# Reading the interface between a minibinder and ApaG

A lone tryptophan lay in one of the beta strands of our site, on the protein ApaG from Gammaproteobacteria. The rest of the site mixed tyrosines and aliphatic side chains with polar ones, and ran from the strands into neighboring loops.

Here is the target: MNQVNKVDITVETQYLKNQIPGKDKYAFAYKISIHNNGQQSVQLLNRYWLITDGNGEKTEVQGAGVIGEQPHIQIGDSFQYTSGAVLDTPVGTMQGYYEMQREDGERFQAEINVFSLAVPNAVN

And here is the 91-residue helical minibinder we began with: SAKELFKSFIAQGKSDEELRQTFFSIIKDLYLKGEPLSKIEETIKEIKAGGFNTNAVFDLVELMQKYFGESDDPRARRVFEIFIKVMVLGP

Predicted starting complex, target first:
Amino acid sequence: MNQVNKVDITVETQYLKNQIPGKDKYAFAYKISIHNNGQQSVQLLNRYWLITDGNGEKTEVQGAGVIGEQPHIQIGDSFQYTSGAVLDTPVGTMQGYYEMQREDGERFQAEINVFSLAVPNAVN
Amino acid sequence: SAKELFKSFIAQGKSDEELRQTFFSIIKDLYLKGEPLSKIEETIKEIKAGGFNTNAVFDLVELMQKYFGESDDPRARRVFEIFIKVMVLGP
């Protein structure tokens, strides 16, 4: 009972072959699962992403909600969604956080631990 | 319309798996009939507008990639590109 704001975030990724015509663009899908292991229901209000490509170039993305929603996630429930990213390199990373609001009105950040985006066999 | 069909299925409580298979079947049928890419794209947009659950999209990507994205047919690969643009990456 020590983790009032425990939100567990997991990620699956897929490389999308031949998605973008031309060259030097690499598209990926990612599925986010957000599980509320805390002590209150929460609402996802805002997102922040730091995207780093294989050249070390960074892009920040922030905005309200995810996929046009600000879901409420009850205690013990999960919310899942899929979105995508396009990199200029065959490898890169994403990391960030969601800003969450508890039912009591307090806000906190749920960290999204860094994860990789990679074309299979592109890493040597 | 495909929009109204998906609105109805969602209201009926169809599972994510049923919705994924319905999506796949509709697009596959249009492709096999030789429908223009513009018709296929409009159909995908209508399904999205009908409320197709984005929670189900990740597993649908795998089905669409195997059938369309990895096809030797360039038209099939274009179908996959359209699907990703509309359903995964957004406008």

Every structure and every shift in binding here came from computation, and none from measurement.

In the starting model, the binder's helix 4 laid F58 across the target's strands, with N55 and V61 nearby, while Q65 and E70 reached the target's loop at K17. The binder's I84, in helix 5, met that same loop, and V88 and L89 in its tail rested on the strands. Each round made one or two replacements in the template, meaning the best design so far.

## Round 1: Q65->N and I84->L

We start with Q65->N in helix 4 and I84->L in helix 5, which together ranked lower than the template. Q65 had hydrogen-bonded to the backbone of target K17, and I84 had rested against target L16 and Q19. The variant could not be placed reliably on ApaG. Shorter reach at 65 or altered branching at 84 might have been responsible, but the pair did not separate them.

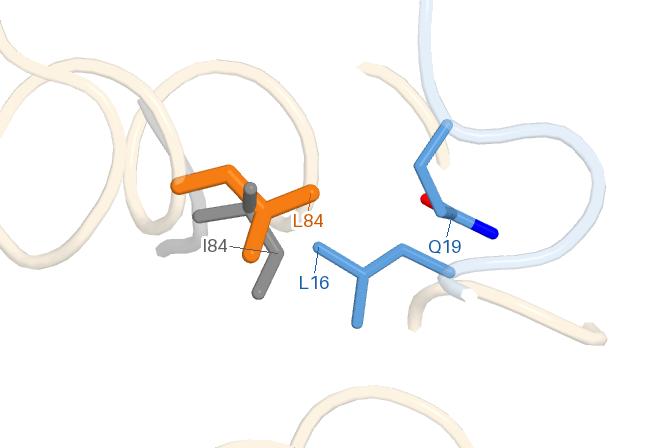
I84->L beside target L16 and Q19, with the old side chain in gray, the new one in orange and the target's residues in blue. Throughout, dashed lines are the polar contacts of just the one model drawn; only those that persist from model to model count as bonds in the text.

## Round 2: F58->I

With F58->I in helix 4, the design was predicted to bind far more weakly. The phenylalanine had covered target E12, T13, Q14, A29, Y30, K31 and T82, and its backbone had bonded to Q14. No trustworthy arrangement emerged for isoleucine. Even polar residues offer carbon surfaces to a flat ring, and a smaller, branched side chain probably could not span them.

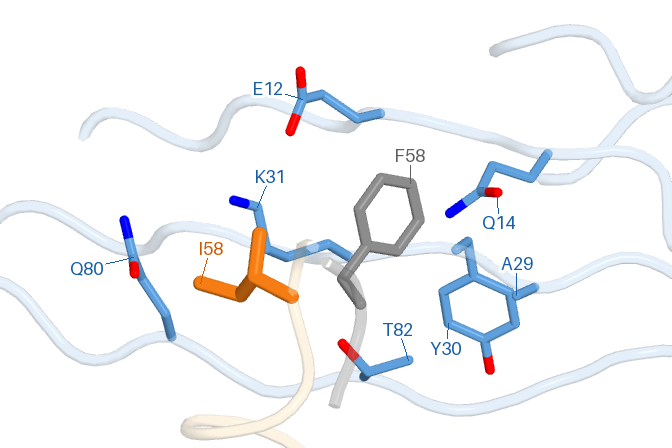
F58->I, laid onto the earlier design's pose, among target residues including Q14, A29, Y30 and K31.

## Round 3: T54->Q

T54->Q, a turn earlier in helix 4, was predicted to improve binding. Threonine had only grazed target I67, Y81 and T82, whereas glutamine settled against I67. Its extra length plausibly closed the gap to that hydrophobic loop residue. This design became the template.

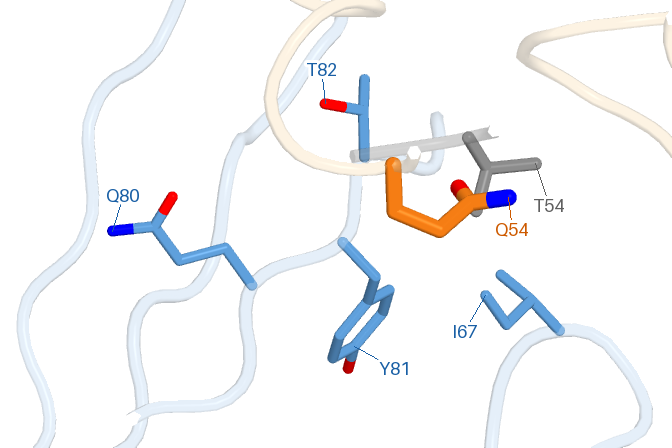
T54->Q with target I67, Q80, Y81 and T82.

## Round 4: V88->I

In the tail, V88->I left the ranking about where it was. Valine had contacted target A29 and S83 and shared a backbone hydrogen bond with G84. Isoleucine retained only A29, so the contacts alone did not explain the even result. We kept valine.

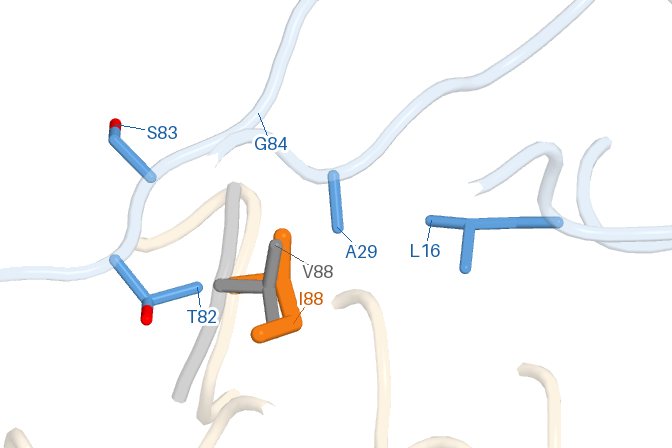
V88->I near target A29, S83 and G84.

## Round 5: E62->Q and Q65->K

Two helix 4 replacements, E62->Q and Q65->K, gave a poorer predicted binder. Position 62 skimmed target Q14 both before and after. Lysine at 65 exchanged the bond to target K17's backbone for bonds to Q14 and the backbone of Y15. A positive charge near K17 may have been unwelcome, though the loss of charge at 62 could also have mattered.

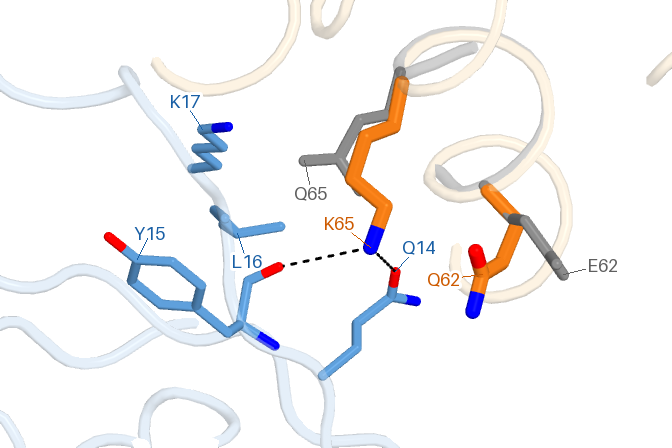
Q65->K and E62->Q alongside target Q14, Y15, L16 and K17.

## Round 6: Q65->E

Q65->E, on its own, was inferior by the score. The bond to target K17's backbone disappeared, leaving only glancing contact with Q14, Y15 and K17. Now, glutamate has almost the shape of glutamine, but its charged side chain cannot donate a hydrogen bond. That suggested this stretch of target backbone favored a donor.

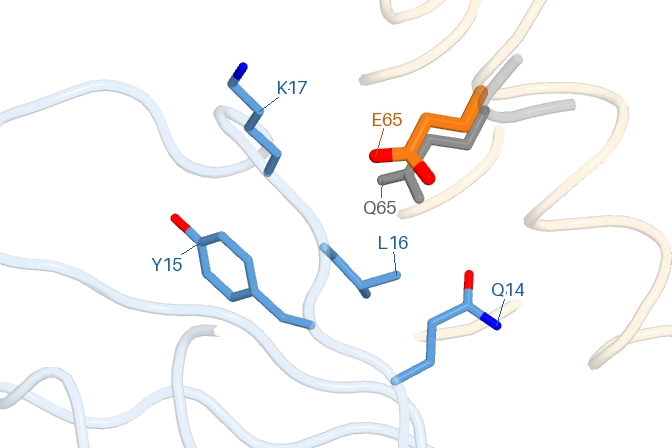
Q65->E facing the target stretch from Q14 to K17.

## Round 7: V61->F

V61->F in helix 4 ranked far lower. Valine had sat against target Q14, and with phenylalanine there was no dependable model of the complex. The likely reading is that a position between the binder's F58 and Q65 had too little room for a ring.

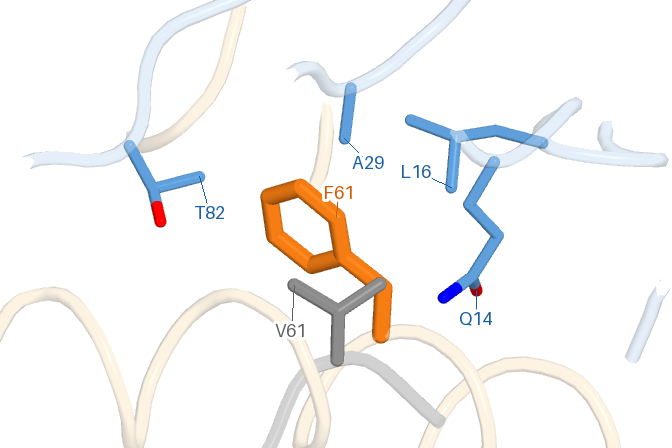
V61->F with target Q14, L16, A29 and T82.

## Round 8: Q54->D and Q65->N

Combining Q54->D with Q65->N was predicted to impair binding severely. These helix 4 glutamines had reached target I67 and the backbone of K17, respectively, and the variant's placement was too uncertain to read contacts from. Both side chains became shorter, and one brought a charge toward a hydrophobic partner. Either could have contributed.

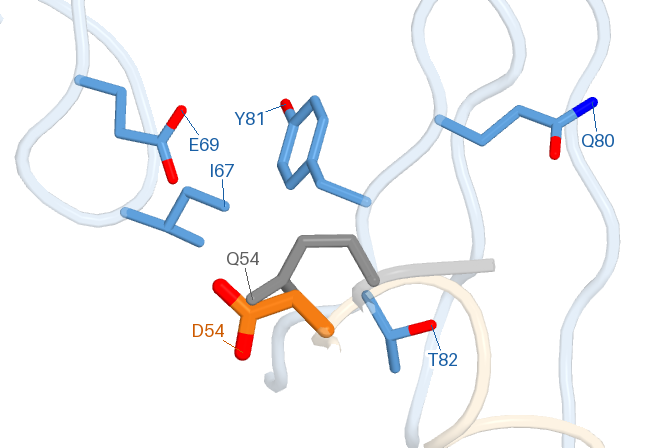
Q54->D near target I67, E69, Q80, Y81 and T82.

## Round 9: F58->I

F58->I, now in the template carrying Q54, produced a much poorer predicted binder. The ring had covered the same strand patch, this time with its backbone bonded to target T82. Isoleucine again yielded no convincing complex, so glutamine at 54 apparently could not compensate for the missing ring.

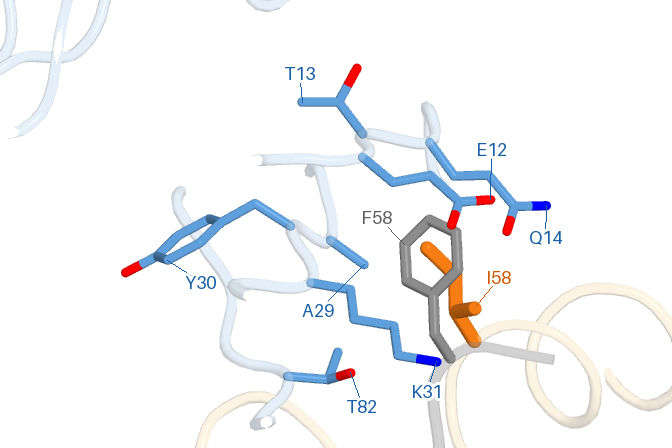
F58->I against target E12, T13, Q14, A29, Y30, K31 and T82.

## Round 10: I44->F

Over in helix 3, the I44->F variant was predicted to bind more weakly. Neither residue made lasting contact with ApaG, so the interface offered no explanation. Perhaps the larger side chain disturbed the packing of the binder's own helices. The template still differed from the start only by T54->Q.

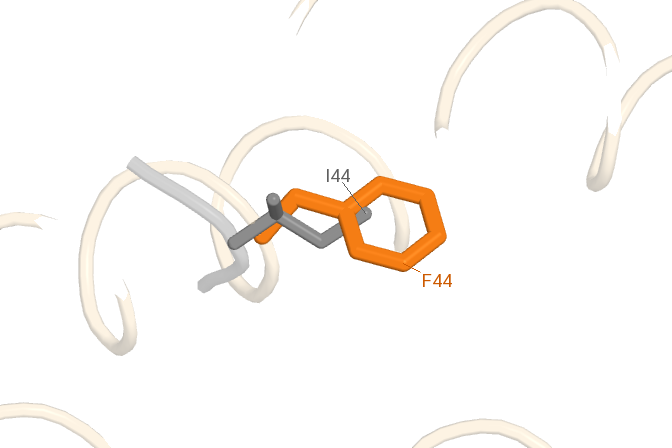
I44->F, with no target residue near enough to be drawn.

## Round 11: L89->P

L89->P in the tail was predicted to bind far more tightly. Leucine had leaned on target G84 and V86. Proline instead met I67, while its backbone hydrogen-bonded to target S83 and to the backbone of G84. Further along, the binder's P91 gained a backbone bond to target R47 and contact with I51.

Notice how the effect spread beyond the replaced residue. Proline's ring restricts its own backbone, and it may have held the tail in a shape that suited the target's strands. P89 was carried forward.

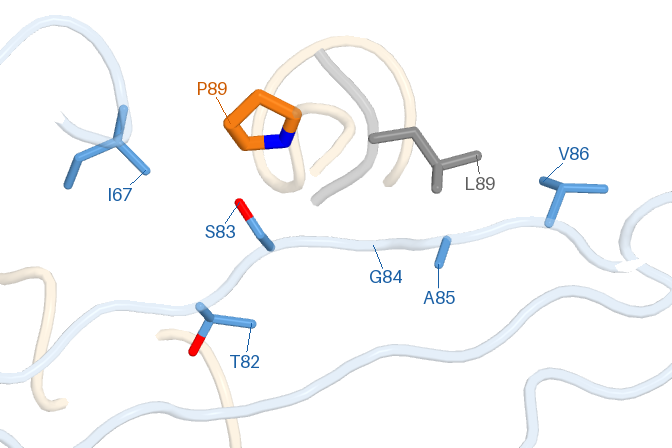
L89->P beside target I67, S83, G84 and V86.

## Round 12: Q65->V and G69->H

Q65->V with G69->H, both in helix 4, was far inferior by the score. In this template, Q65 had bonded to the backbones of target Y15 and K17 and lain against L16, whereas valine hardly reached L16. Glycine had only brushed the target's loop, but histidine contacted L16 and K17, bonded to K17's backbone and used its own backbone to bond to Q19.

Elsewhere, binder F58 picked up target T82, and binder R77 took up contact with target Q19 as I84 lost it. New contacts evidently did not guarantee a better design. Losing the glutamine's bonds was a plausible cost, though histidine may also have shifted the fit.

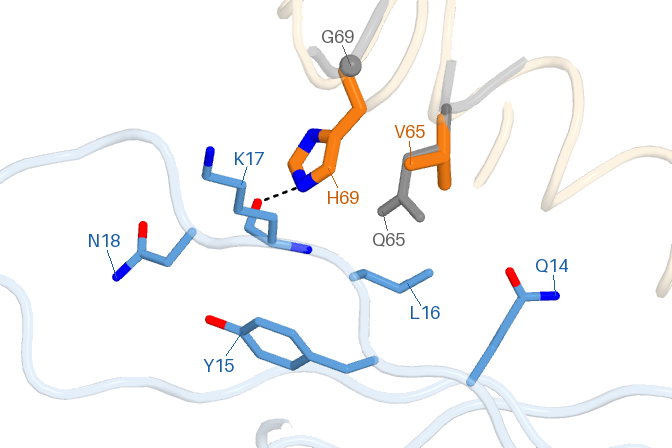
G69->H and Q65->V along the target stretch from Q14 to N18.

## Round 13: Q65->Y

The single replacement Q65->Y ranked lower. Tyrosine preserved the contact with target L16 and the bond to K17's backbone, and also pressed against K17, but it gave up the bond to Y15. Around target Q14, binder E62 gained contact while V61 lost it and F58 lost its backbone bond. The bulky ring seemed to fit at its neighbors' expense, and glutamine stayed.

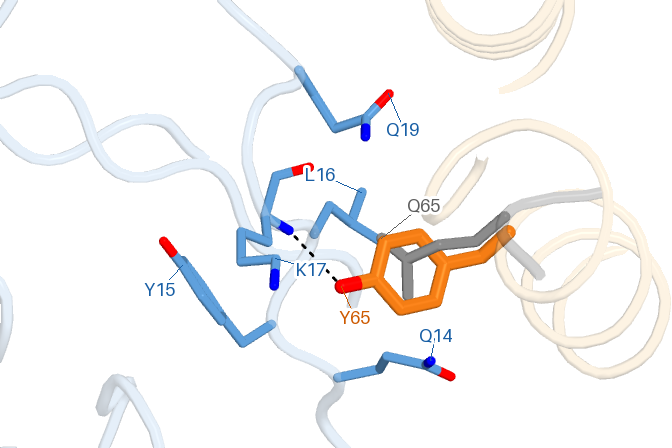
Q65->Y with target Q14, Y15, L16, K17 and Q19.

## Round 14: E81->Q and M87->F

In helix 5, E81->Q and M87->F together made a better predicted binder. E81 had scarcely met target Q19 and P21, but glutamine bonded to the backbone of N18 and rested on Q19. M87 had had no stable partner on the target, and phenylalanine just grazed T82. An amide able to donate to the loop offered an appealing explanation, although neither replacement was tested alone. Both entered the template.

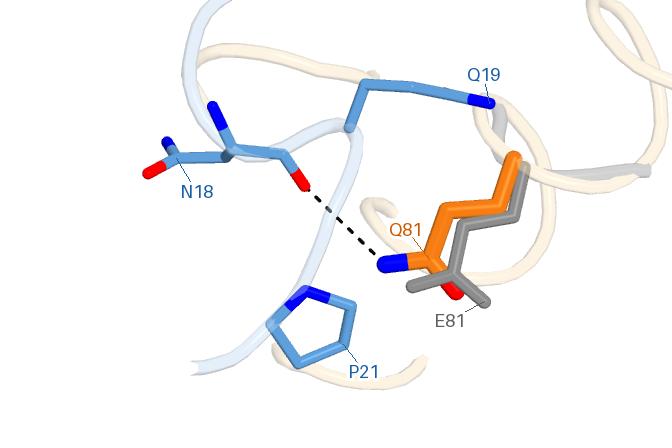
E81->Q beside target N18, Q19 and P21.

## Round 15: V57->L and V88->I

V57->L in helix 4, paired with V88->I in the tail, left predicted binding essentially unchanged. Position 57 stayed against target T82, while 88 kept S83 and let go of T82. Binder Q54 gained contact with target Y81 and a bond to T82's backbone, and binder F80 reached target Q19, but P89 lost target I67. The gains and losses may have cancelled, and both valines remained.

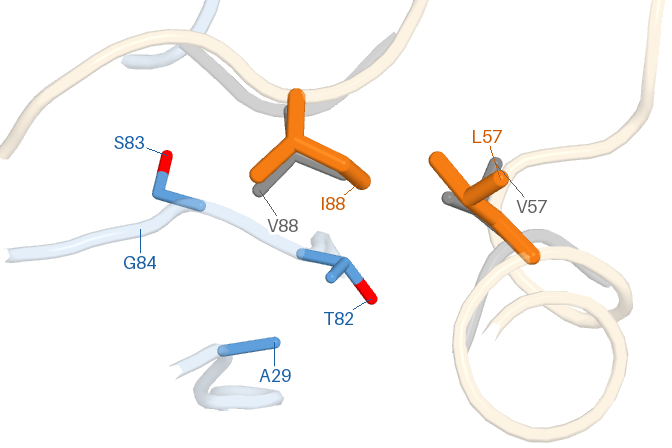
V88->I and V57->L with target A29, T82, S83 and G84.

## Round 16: E70->G

E70->G in helix 4 ranked about level with the template. The starting model had shown a salt bridge from E70 to target K17, but by now the glutamate merely skimmed N18, as did glycine. Binder Q54 gained a bond to target T82's backbone, without evident benefit. The side chain at 70 appeared to contribute little, and the template stood.

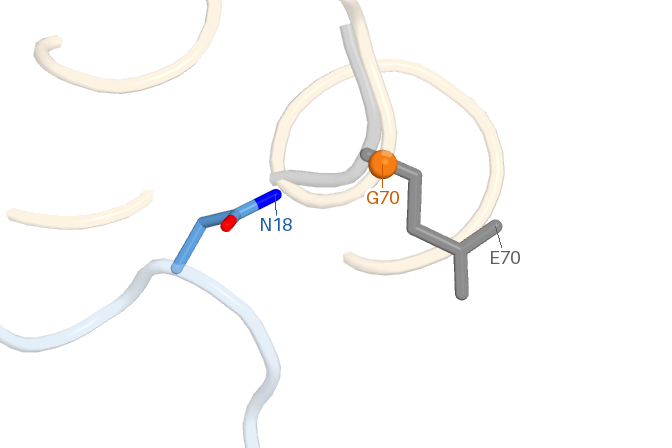
E70->G next to target N18.

## Round 17: I84->S and P91->A

I84->S in helix 5 and P91->A at the tail's tip were jointly predicted to impair binding. Serine traded packing against target L16 and Q19 for a hydrogen bond to Q19. Alanine kept the backbone bond to target R47 and lost I51, while gaining Y30 and a backbone bond with G84.

Binder Q54, V88 and G90 also gained contacts, with target T82, A29 and S83 respectively. Lost hydrophobic packing or a looser tail may have outweighed all of that, but we cannot assign the cost to one replacement.

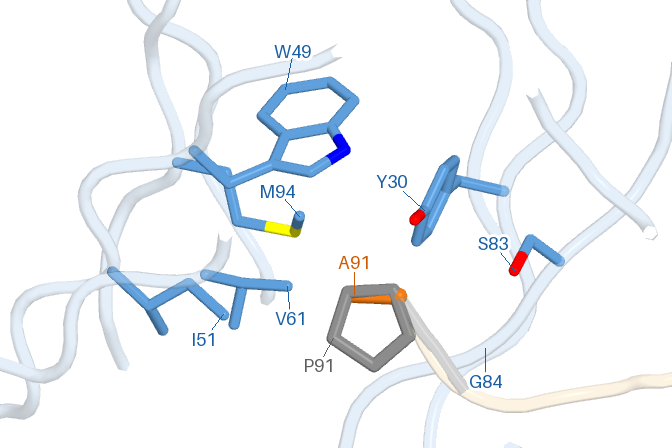
P91->A among target residues including Y30, W49, I51 and G84.

## Round 18: Q81->S

Q81->S in helix 5 was roughly equivalent by the score. Serine hydrogen-bonded to target Q19, in place of glutamine's packing there and its bond to N18's backbone. So this position seemed to accept more than one neutral polar partner for the loop. Glutamine was retained.

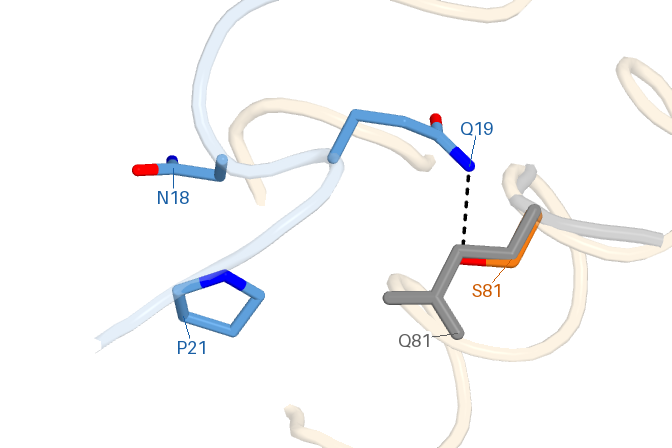
Q81->S with target N18, Q19 and P21.

## Round 19: R77->H

R77->H, also in helix 5, made no clear difference to predicted binding. Histidine kept arginine's contact with target N18 and added a hydrogen bond to it, while binder Q65 gained one to target Q14. Hydrogen bonds at a surface compete with water, which may be why these brought so little. The replacement was not adopted.

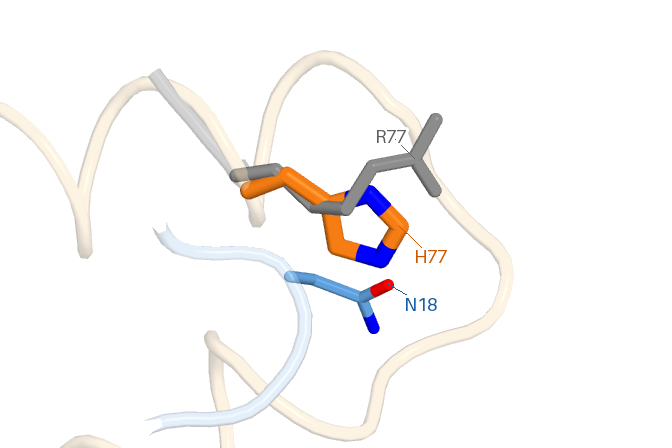
R77->H beside target N18.

## The design with T54->Q, E81->Q, M87->F and L89->P

The best design overall was the template from round 14. It ranked far higher than the start, and its interface was modelled with confidence.

Here is its sequence: SAKELFKSFIAQGKSDEELRQTFFSIIKDLYLKGEPLSKIEETIKEIKAGGFNQNAVFDLVELMQKYFGESDDPRARRVFQIFIKVFVPGP

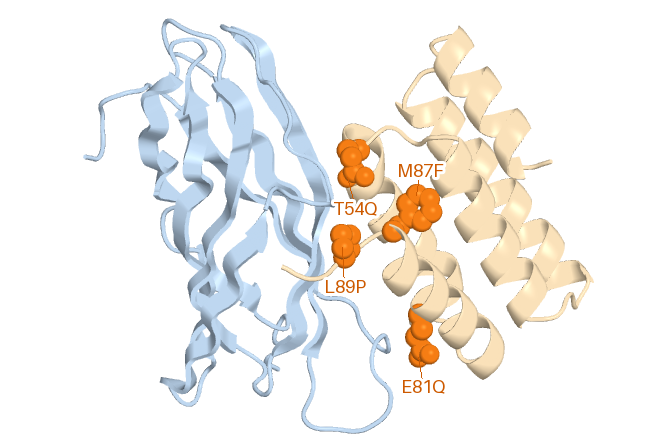
The whole final complex, with the target in pale blue, the binder in pale orange and the side chains that differ from the start as orange spheres.

## What ApaG asked of a binder

So what did the predictions favor? On helix 4, they favored an aromatic ring at 58, spread over the target's strands around Q14, A29 and Y30, with a compact valine at 61. They preferred glutamine at 54, long enough to reach target I67, and glutamine at 65, bonding to the backbones of target Y15 and K17. Every design that replaced Q65 ranked lower, whether the replacement came alone or in a pair.

In the tail, the predictions strongly favored proline at 89, with its backbone bonded to target G84 and with P91 reaching target R47 and I51. On helix 5, the preferred designs offered the target's loop a hydrophobic I84 and a neutral polar residue at 81, accompanied by F87, whose own contribution remained unresolved. Positions 57, 70, 77 and 88 tolerated the alternatives tried.

The predictions argued against isoleucine at 58, a ring at 61 or 44, an acid or a bulky ring at 65, and giving up I84 and P91 together. They also cautioned against judging a replacement by the contacts it added, since several variants made new ones and still ranked no higher.